Scientist: The target is acetylglutamate kinase from Eubacteriales, possibly just one domain of it.

Target sequence: MIKLQNTIPLERRYTFEELNILTNLIMLWNRYAIWTRSLMISTFLDLPQDEAIRKRLYDLPLEFYNTLRVFFGERIAQEFSNYFQKHLVLQAQLNQALSNQDQEGADQFTMDLYQNADEIAAFLGQFPYWEEAMWKQYLYNDITLYLQEARAYLAGDYESEIEIYERILLNATDLGEYMTRGILGF

Starting minibinder: MKRKKVARKILERLVEYGKEEDEFIYRLARTALEVAGDDEDLAEDIAKSFYEIARERGTAEVIEEVLEE

Backbone model:
């Protein structure tokens, strides 16, 4: 007898309320990916809407704060928001260094991004249903893909940039799901 | 009753209620207690947020019972 595969999902079934949390967090992490790409392109092309894009992107720490405080209170939500805002600032600095062909600066901000990811992963890893290693894996994947996307764009390899961007969006969905699982305690 | 002791008691009561009546509340309150640990200020901070959740779900009377003790 050949089993086709045990394809029963390992994820648990969501109630309506749990699905709303999942959907919101997937949306927030995807908005992060969308607006960080918009900022990257705006910086590389010196577009006039760069400041408006920055303003929209920097609303996301507050949006994560407002979601997380419901479950963990304001102190924890504020700490995450601070780490997340630092991440956004570092990405903007990386964009500027790459745009200026400042390889030393780009290398430094890349290292700072991985260090920030370590801080986020260590912070979230204190919670009973999140693992530091899993957070590090997802956050490192985002940083690595972002740098690869930026370099592909600067090289004029737009097909590769878009393919990498699709992977970034899939990773953002995984981030939203993983954040949700730790909130829901499974 | 001191506010901080009330906060932890609210979370504990929500765990008890949730075990029997609402798995969603149970898991959230269980996670909140584990997160708070021995930090009474954090327990108070989290418990305030749970009152809002309980009100939306029609379970605010569980919290109000503890507050009247």
């Amino acid at each position: 007898m050949i089993k086709l595969q045990n394809t029963i999902p390992l994820e648990r079934r969501y109630t309506f309320e749990e699905l709303n949390i999942l959907t919101n967090l997937i949306m927030l992490w995807n908005r992060y990916a969308i607006w960080t790409r918009s900022l990257m392109i705006s910086t590389f092309l010196d577009l006039p809407q760069d400041e408006a894009i920055r303003k929209r992107l920097y609303d996301l720490p507050l949006e994560f704060y407002n979601t997380l405080r419901v479950f963990f209170g304001e102190r924890i939500a504020q700490e995450f928001s601070n780490y997340f805002q630092k991440h956004l600032v570092l990405q903007a600095q990386l964009n500027q260094a790459l745009s200026n062909q400042d390889q030393e600066g780009a290398d430094q901000f890349t290292m700072d991004l991985y260090q920030n990811a370590d801080e986020i992963a260590a912070f979230l890893g204190q919670f009973p249903y999140w693992e530091e290693a899993m957070w590090k894996q997802y956050l490192y994947n985002d940083i690595t893909l972002y740098l690869q996307e930026a370099r592909a764009y600067l090289a004029g390899d737009y097909e590769s940039e878009i393919e990498i961007y699709e992977r970034i969006l899939l990773n953002a969905t995984d981030l939203g799901e993983y954040m949700t699982r730790g909130i829901l305690g499974f | 009753m001191k506010r901080k002791k009330v906060a932890r008691k609210i979370l504990e009561r929500l765990v008890e209620y949730g075990k029997e009546e609402d798995e969603f509340i149970y898991r959230l309150a269980r996670t909140a207690l584990e997160v708070a640990g021995d930090d009474e200020d954090l327990a108070e901070d989290i418990a305030k947020s749970f009152y809002e959740i309980a009100r939306e779900r029609g379970t605010a009377e569980v919290i109000e019972e503890v507050l009247e003790e």

Colleague: All structures and effects here are computed predictions of the interface, not measurements.

Scientist: What's the likely effect of Asp45His, in the binder's third helix?

Colleague: Likely a loss in binding. It swaps a negative charge for a mostly neutral ring, but neither design has a reliable placement on the target, so no contact explains the drop. The starting design stays as the template, the best so far.

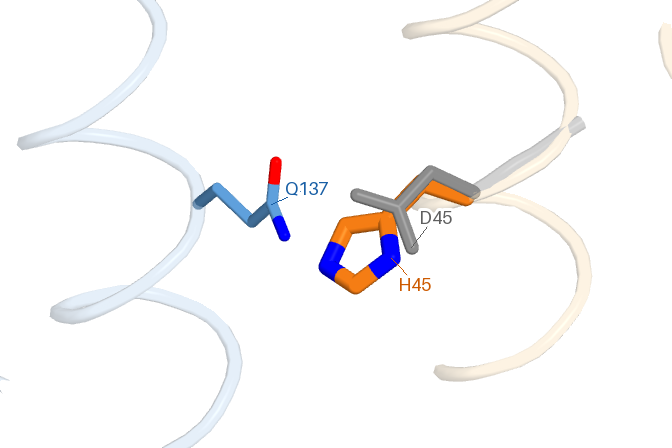
Asp45His near target Gln137, with the old binder overlaid on the new pose, the old side chain gray, the new one orange and target residues blue. Each close-up shows one of several predicted models, with close polar atoms joined by dashes; some don't hold up in repeat predictions, and the text doesn't count them.

Scientist: Does binding survive Arg27Tyr and Val35Thr in helix 2, with Ser49Phe in helix 3?

Colleague: No, it's predicted to weaken. Two aromatic rings and a small polar side chain leave the docking uncertain, and their effects can't be separated.

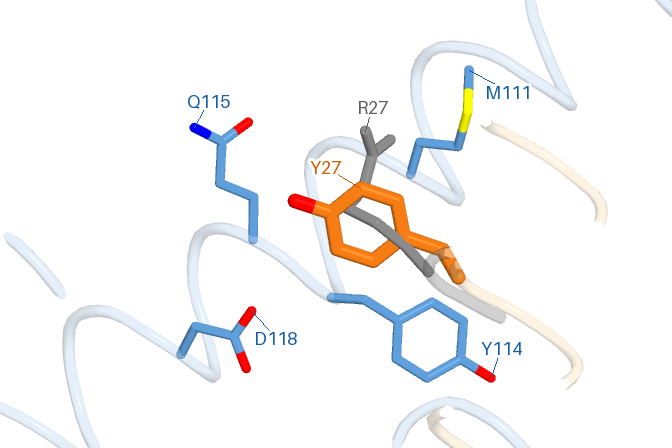
Arg27Tyr near target Met111, Tyr114, Gln115 and Asp118, with the old binder overlaid on the new pose.

Scientist: Tighter or looser binding after Leu42Phe, in helix 3?

Colleague: Looser, by prediction. Phenylalanine is hydrophobic like leucine, but larger and flatter. Without a settled pose, I can't say whether that shape is the problem.

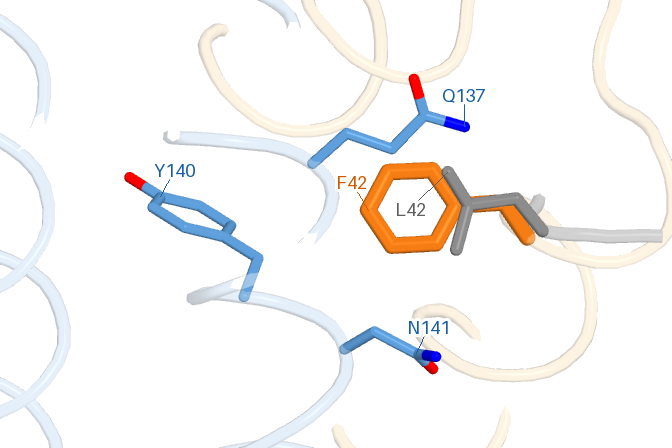
Leu42Phe near target Gln137, Tyr140 and Asn141, with the old binder overlaid on the new pose.

Scientist: What does Ser49Ala do to the binder's affinity?

Colleague: It lowers the predicted affinity. Alanine generally suits a helix, though it gives up serine's hydroxyl, and the binder still finds no definite site.

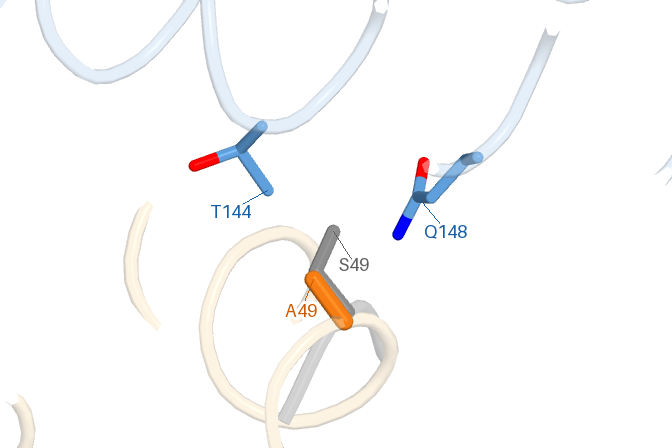
Ser49Ala near target Thr144 and Gln148, with the old binder overlaid on the new pose.

Scientist: Does Ile46Leu, also in helix 3, undermine the template?

Colleague: Yes, modelled binding falls. The side chain keeps its size and only moves its branch point. There are no trustworthy contacts to account for the loss.

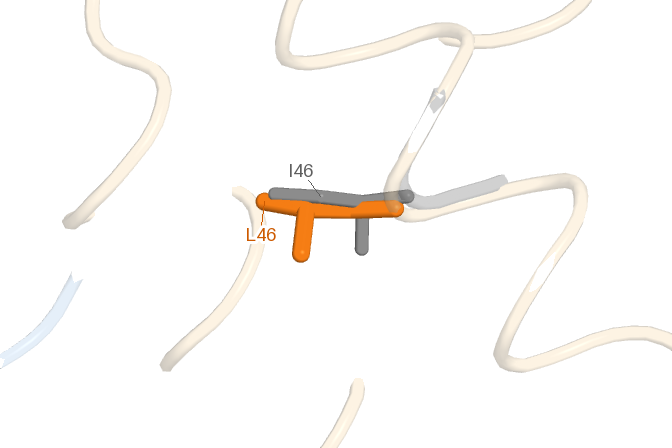
Ile46Leu, with the old binder overlaid on the new pose and no target residue close enough to draw.

Scientist: Do Arg27Glu, Glu52Asp and Arg57His together strengthen the binder's hold?

Colleague: No, binding is expected to get weaker. Helix 2 has a charge reversed, while helix 3 has an acid shortened and an arginine removed. The binder becomes more negative, but its placement stays too doubtful to blame any one substitution.

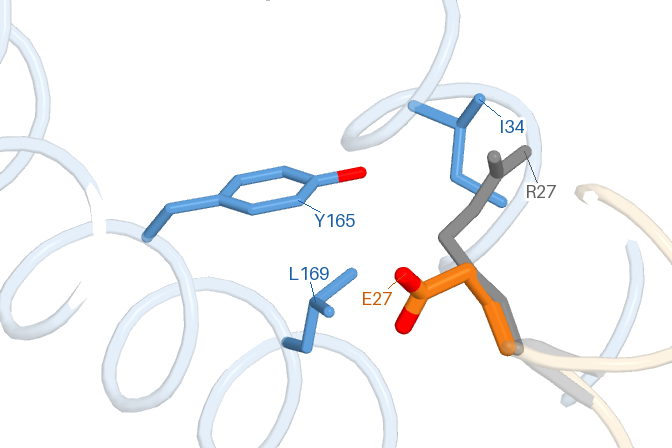
Arg27Glu near target Ile34, Tyr165 and Leu169, with the old binder overlaid on the new pose.

Scientist: What's the likely effect of Phe24Ile, in helix 2?

Colleague: Likely a loss in binding. An aromatic ring gives way to a smaller, branched side chain, again with no dependable interface to interpret.

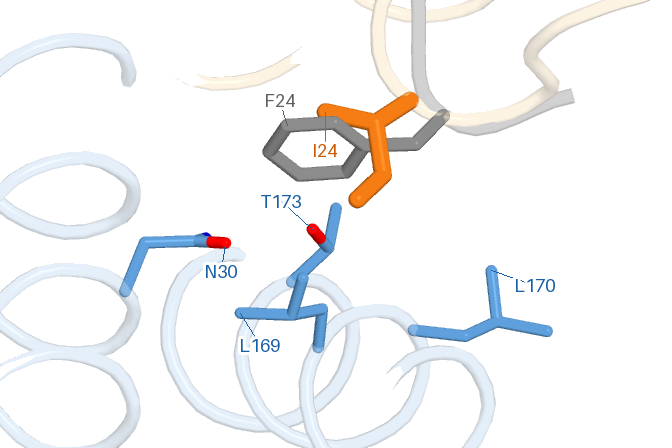
Phe24Ile near target Asn30, Leu169, Leu170 and Thr173, with the old binder overlaid on the new pose.

Scientist: Does binding survive Arg27Asn with Val35Glu?

Colleague: No, it weakens in the prediction. Helix 2 loses a positive charge and trades a hydrophobic side chain for an acid. The pose remains unresolved, and we keep the starting design.

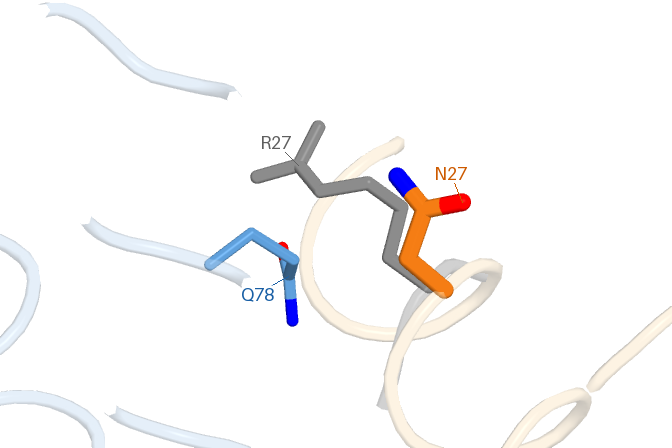
Arg27Asn near target Gln78, with the old binder overlaid on the new pose.

Scientist: Tighter or looser after Asp45Glu?

Colleague: Predicted to be looser. The charge stays and reaches one carbon farther. As with histidine here, no convincing pose emerges, so the cause is unclear.

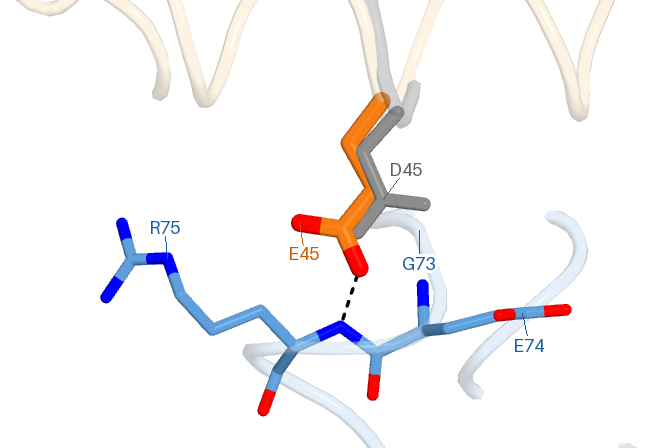
Asp45Glu with target Gly73, Glu74 and Arg75.

Scientist: What does Thr31Val, in helix 2, do to affinity?

Colleague: It raises the predicted affinity greatly. The threonine design has no reliable pose, whereas this one docks confidently, with binder Val31 nestled against target Phe72, Tyr129, Ile183 and Leu184.

Valine has nearly threonine's shape, with a methyl in place of the hydroxyl. Burying a hydroxyl without a hydrogen-bond partner is costly, so valine probably suits this hydrophobic patch much better. This variant becomes the template.

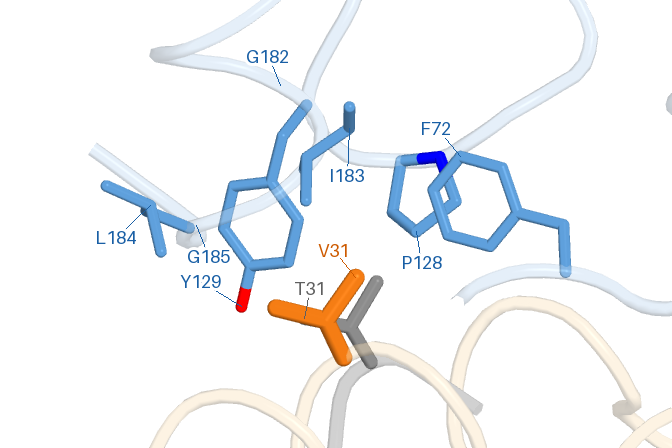
Thr31Val with target Phe72, Tyr129, Ile183 and Leu184 among the surrounding residues.

Scientist: Do Phe24Glu and Ile46Val undermine what the template does well?

Colleague: Yes, predicted binding drops sharply, and the defined pose is gone. In the template, binder Phe24 lies against target Glu17, Glu18 and Ile21, and binder Ile46 rests on target Phe72.

Glutamate at 24 would replace a broad nonpolar surface with a negative charge beside two target acids. Valine at 46 is a carbon shorter and may no longer reach the target's ring. Either or both could be responsible, and neither is kept.

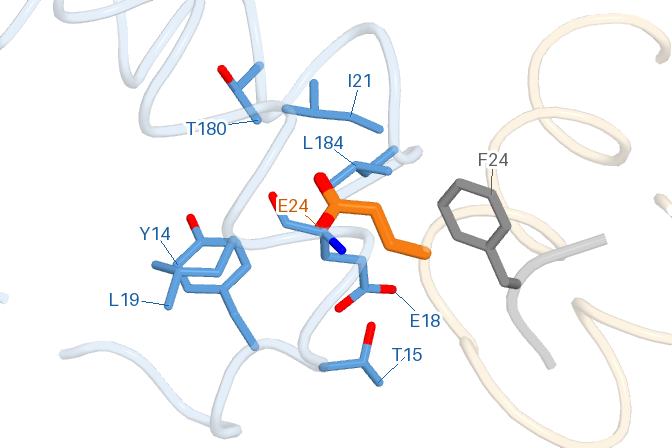
Phe24Glu, with the variant overlaid on the earlier pose, near target residues including Tyr14, Glu18, Ile21 and Leu184.

Scientist: Does Arg30Phe, in helix 2, strengthen the hold?

Colleague: No, modelled binding gets much weaker. Binder Arg30 hydrogen-bonds to target Tyr129 and to the backbone of target Gly185. A phenyl ring can make neither bond, and the variant can no longer be placed with confidence. That suggests these polar links help fix the binder in position, so arginine stays.

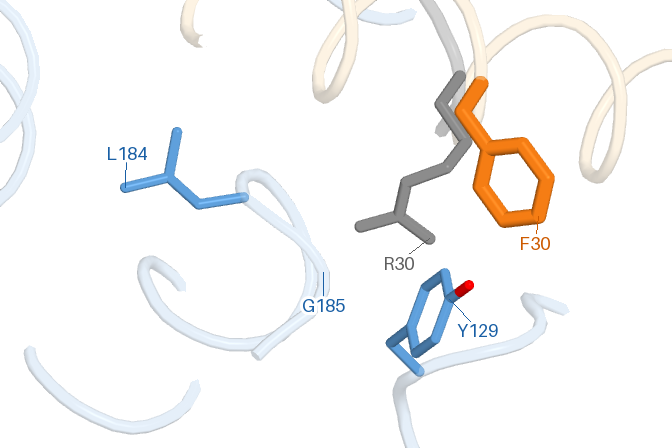
Arg30Phe with target Tyr129, Leu184 and Gly185.

Scientist: What's the likely effect of Ala54Val in helix 3, with Glu68Lys in helix 4?

Colleague: Likely no real change in binding. Neither position touches the target consistently, before or after. Binder Ile53 picks up packing against target Phe71, but that brings no clear benefit overall, and the template is unchanged.

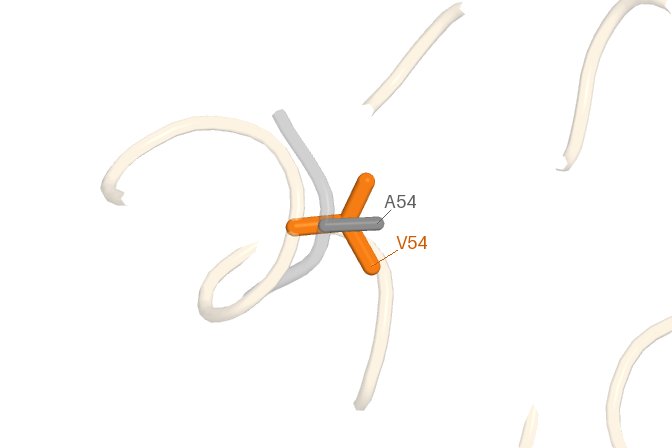
Ala54Val, with no target residue close enough to draw.

Scientist: Does binding survive Arg27Lys with Val35Thr intact?

Colleague: Yes, and it's predicted to improve. At binder position 27, lysine preserves arginine's salt bridge to target Glu18 but gives up packing on target Phe186. At 35, valine touches target Phe72, Phe127 and Pro128, while threonine keeps only Phe127. Binder Val31 also loses touch with target Ile183.

Those losses don't explain a gain, and I can't credit either substitution alone. Still, lysine retains the charge that complements the target's acid, and threonine retains valine's compact shape. Both go into the template.

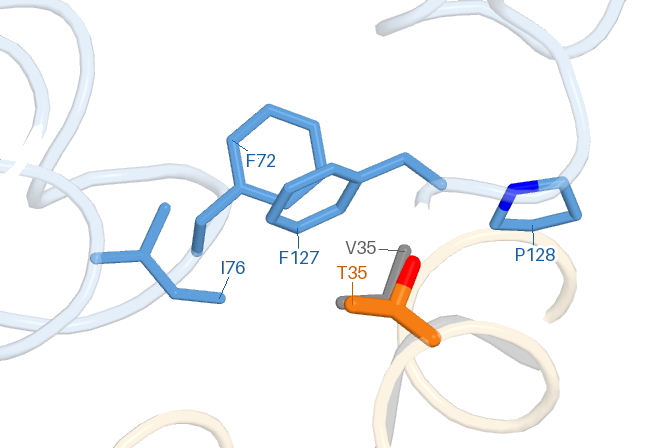
Val35Thr with target Phe72, Ile76, Phe127 and Pro128.

Scientist: Tighter or looser after Lys27Asn?

Colleague: Looser, the prediction says. The salt bridge to target Glu18 becomes a hydrogen bond from a shorter, neutral side chain. Elsewhere, binder Thr35 gains contact with target Phe72 as binder Val31 loses it. Binder Asp45 also loses its packing on target Gly73 and its hydrogen bond to the backbone of target Glu74.

I infer that a long, positive side chain at 27 pairs better with the acid and helps keep both helices seated. Lysine stays.

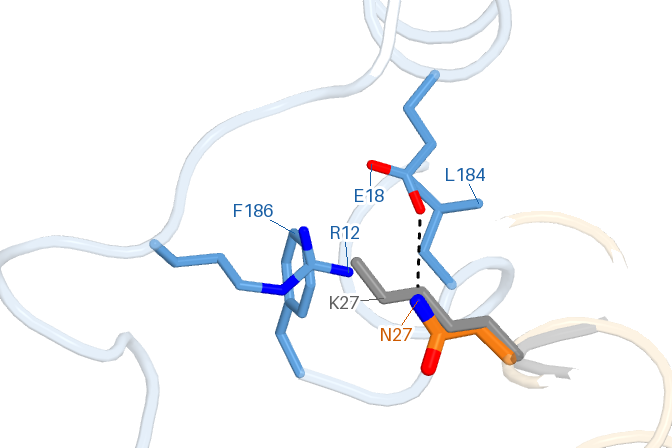
Lys27Asn with target Arg12, Glu18, Leu184 and Phe186.

Scientist: What do Lys5Glu in helix 1, and Thr59Ala and Glu68Lys in helix 4, do to affinity?

Colleague: They raise the predicted affinity substantially, and all three are carried forward. Yet none of these positions makes a lasting target contact in either design, and binder Glu52 actually loses its salt bridge to target Arg69, so the contacts don't account for the gain.

The effect may be indirect. Glutamate near a helix's start and lysine near its end can stabilize it, and alanine favors helices more than threonine does. Glu68Lys also appears in the neutral variant with Ala54Val, but no variant isolates any of the three.

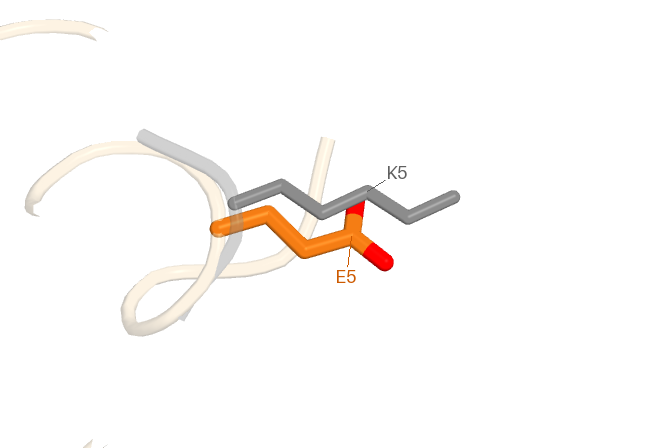
Lys5Glu, with no target residue close enough to draw.

Scientist: Which design comes out best overall?

Colleague: That one, with a confident interface and far better predicted binding than the start. It carries Lys5Glu, Arg27Lys, Thr31Val, Val35Thr, Thr59Ala and Glu68Lys.

Final sequence: MKRKEVARKILERLVEYGKEEDEFIYKLARVALETAGDDEDLAEDIAKSFYEIARERGAAEVIEEVLKE

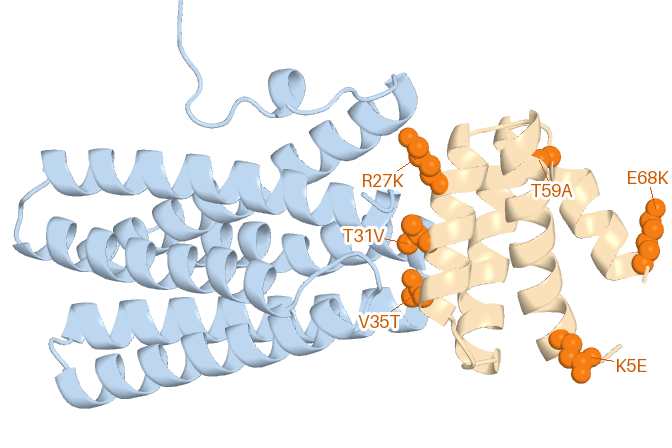
The final complex, with the target pale blue, the binder pale orange and side chains that differ from the start as orange spheres.

Scientist: So what does this target want from a binder?

Colleague: The predictions favor a hydrophobic center presented by binder helices 2 and 3. The clearest preference is for a small nonpolar side chain at 31, where valine meets target Phe72 and Tyr129. Around it, binder Thr35 and Ile46 also touch target Phe72, binder Leu28 meets target Phe71, and binder Ile53 meets target Val70. Farther out, binder Phe24 covers target Ile21 and its acidic neighbors, and binder Leu42 lies against target Arg75 and Ile76.

Around that center, they favor matched polar groups: a positive charge at 27 for target Glu18, and arginine at 30 to hydrogen-bond with target Tyr129 and the Gly185 backbone. Binder Glu34 also bonds to that tyrosine. Binder Asp39 and Arg57 form salt bridges with target Arg75 and Glu17, respectively, while binder Asp45 and Ser49 hydrogen-bond to the target's backbone. These supporting contacts are less certain as requirements, since no variant changes them on a confidently docked template.

The predictions argue against a hydroxyl at 31, a nonpolar ring at 30, a short neutral side chain at 27, and an acid at 24 combined with a smaller residue at 46.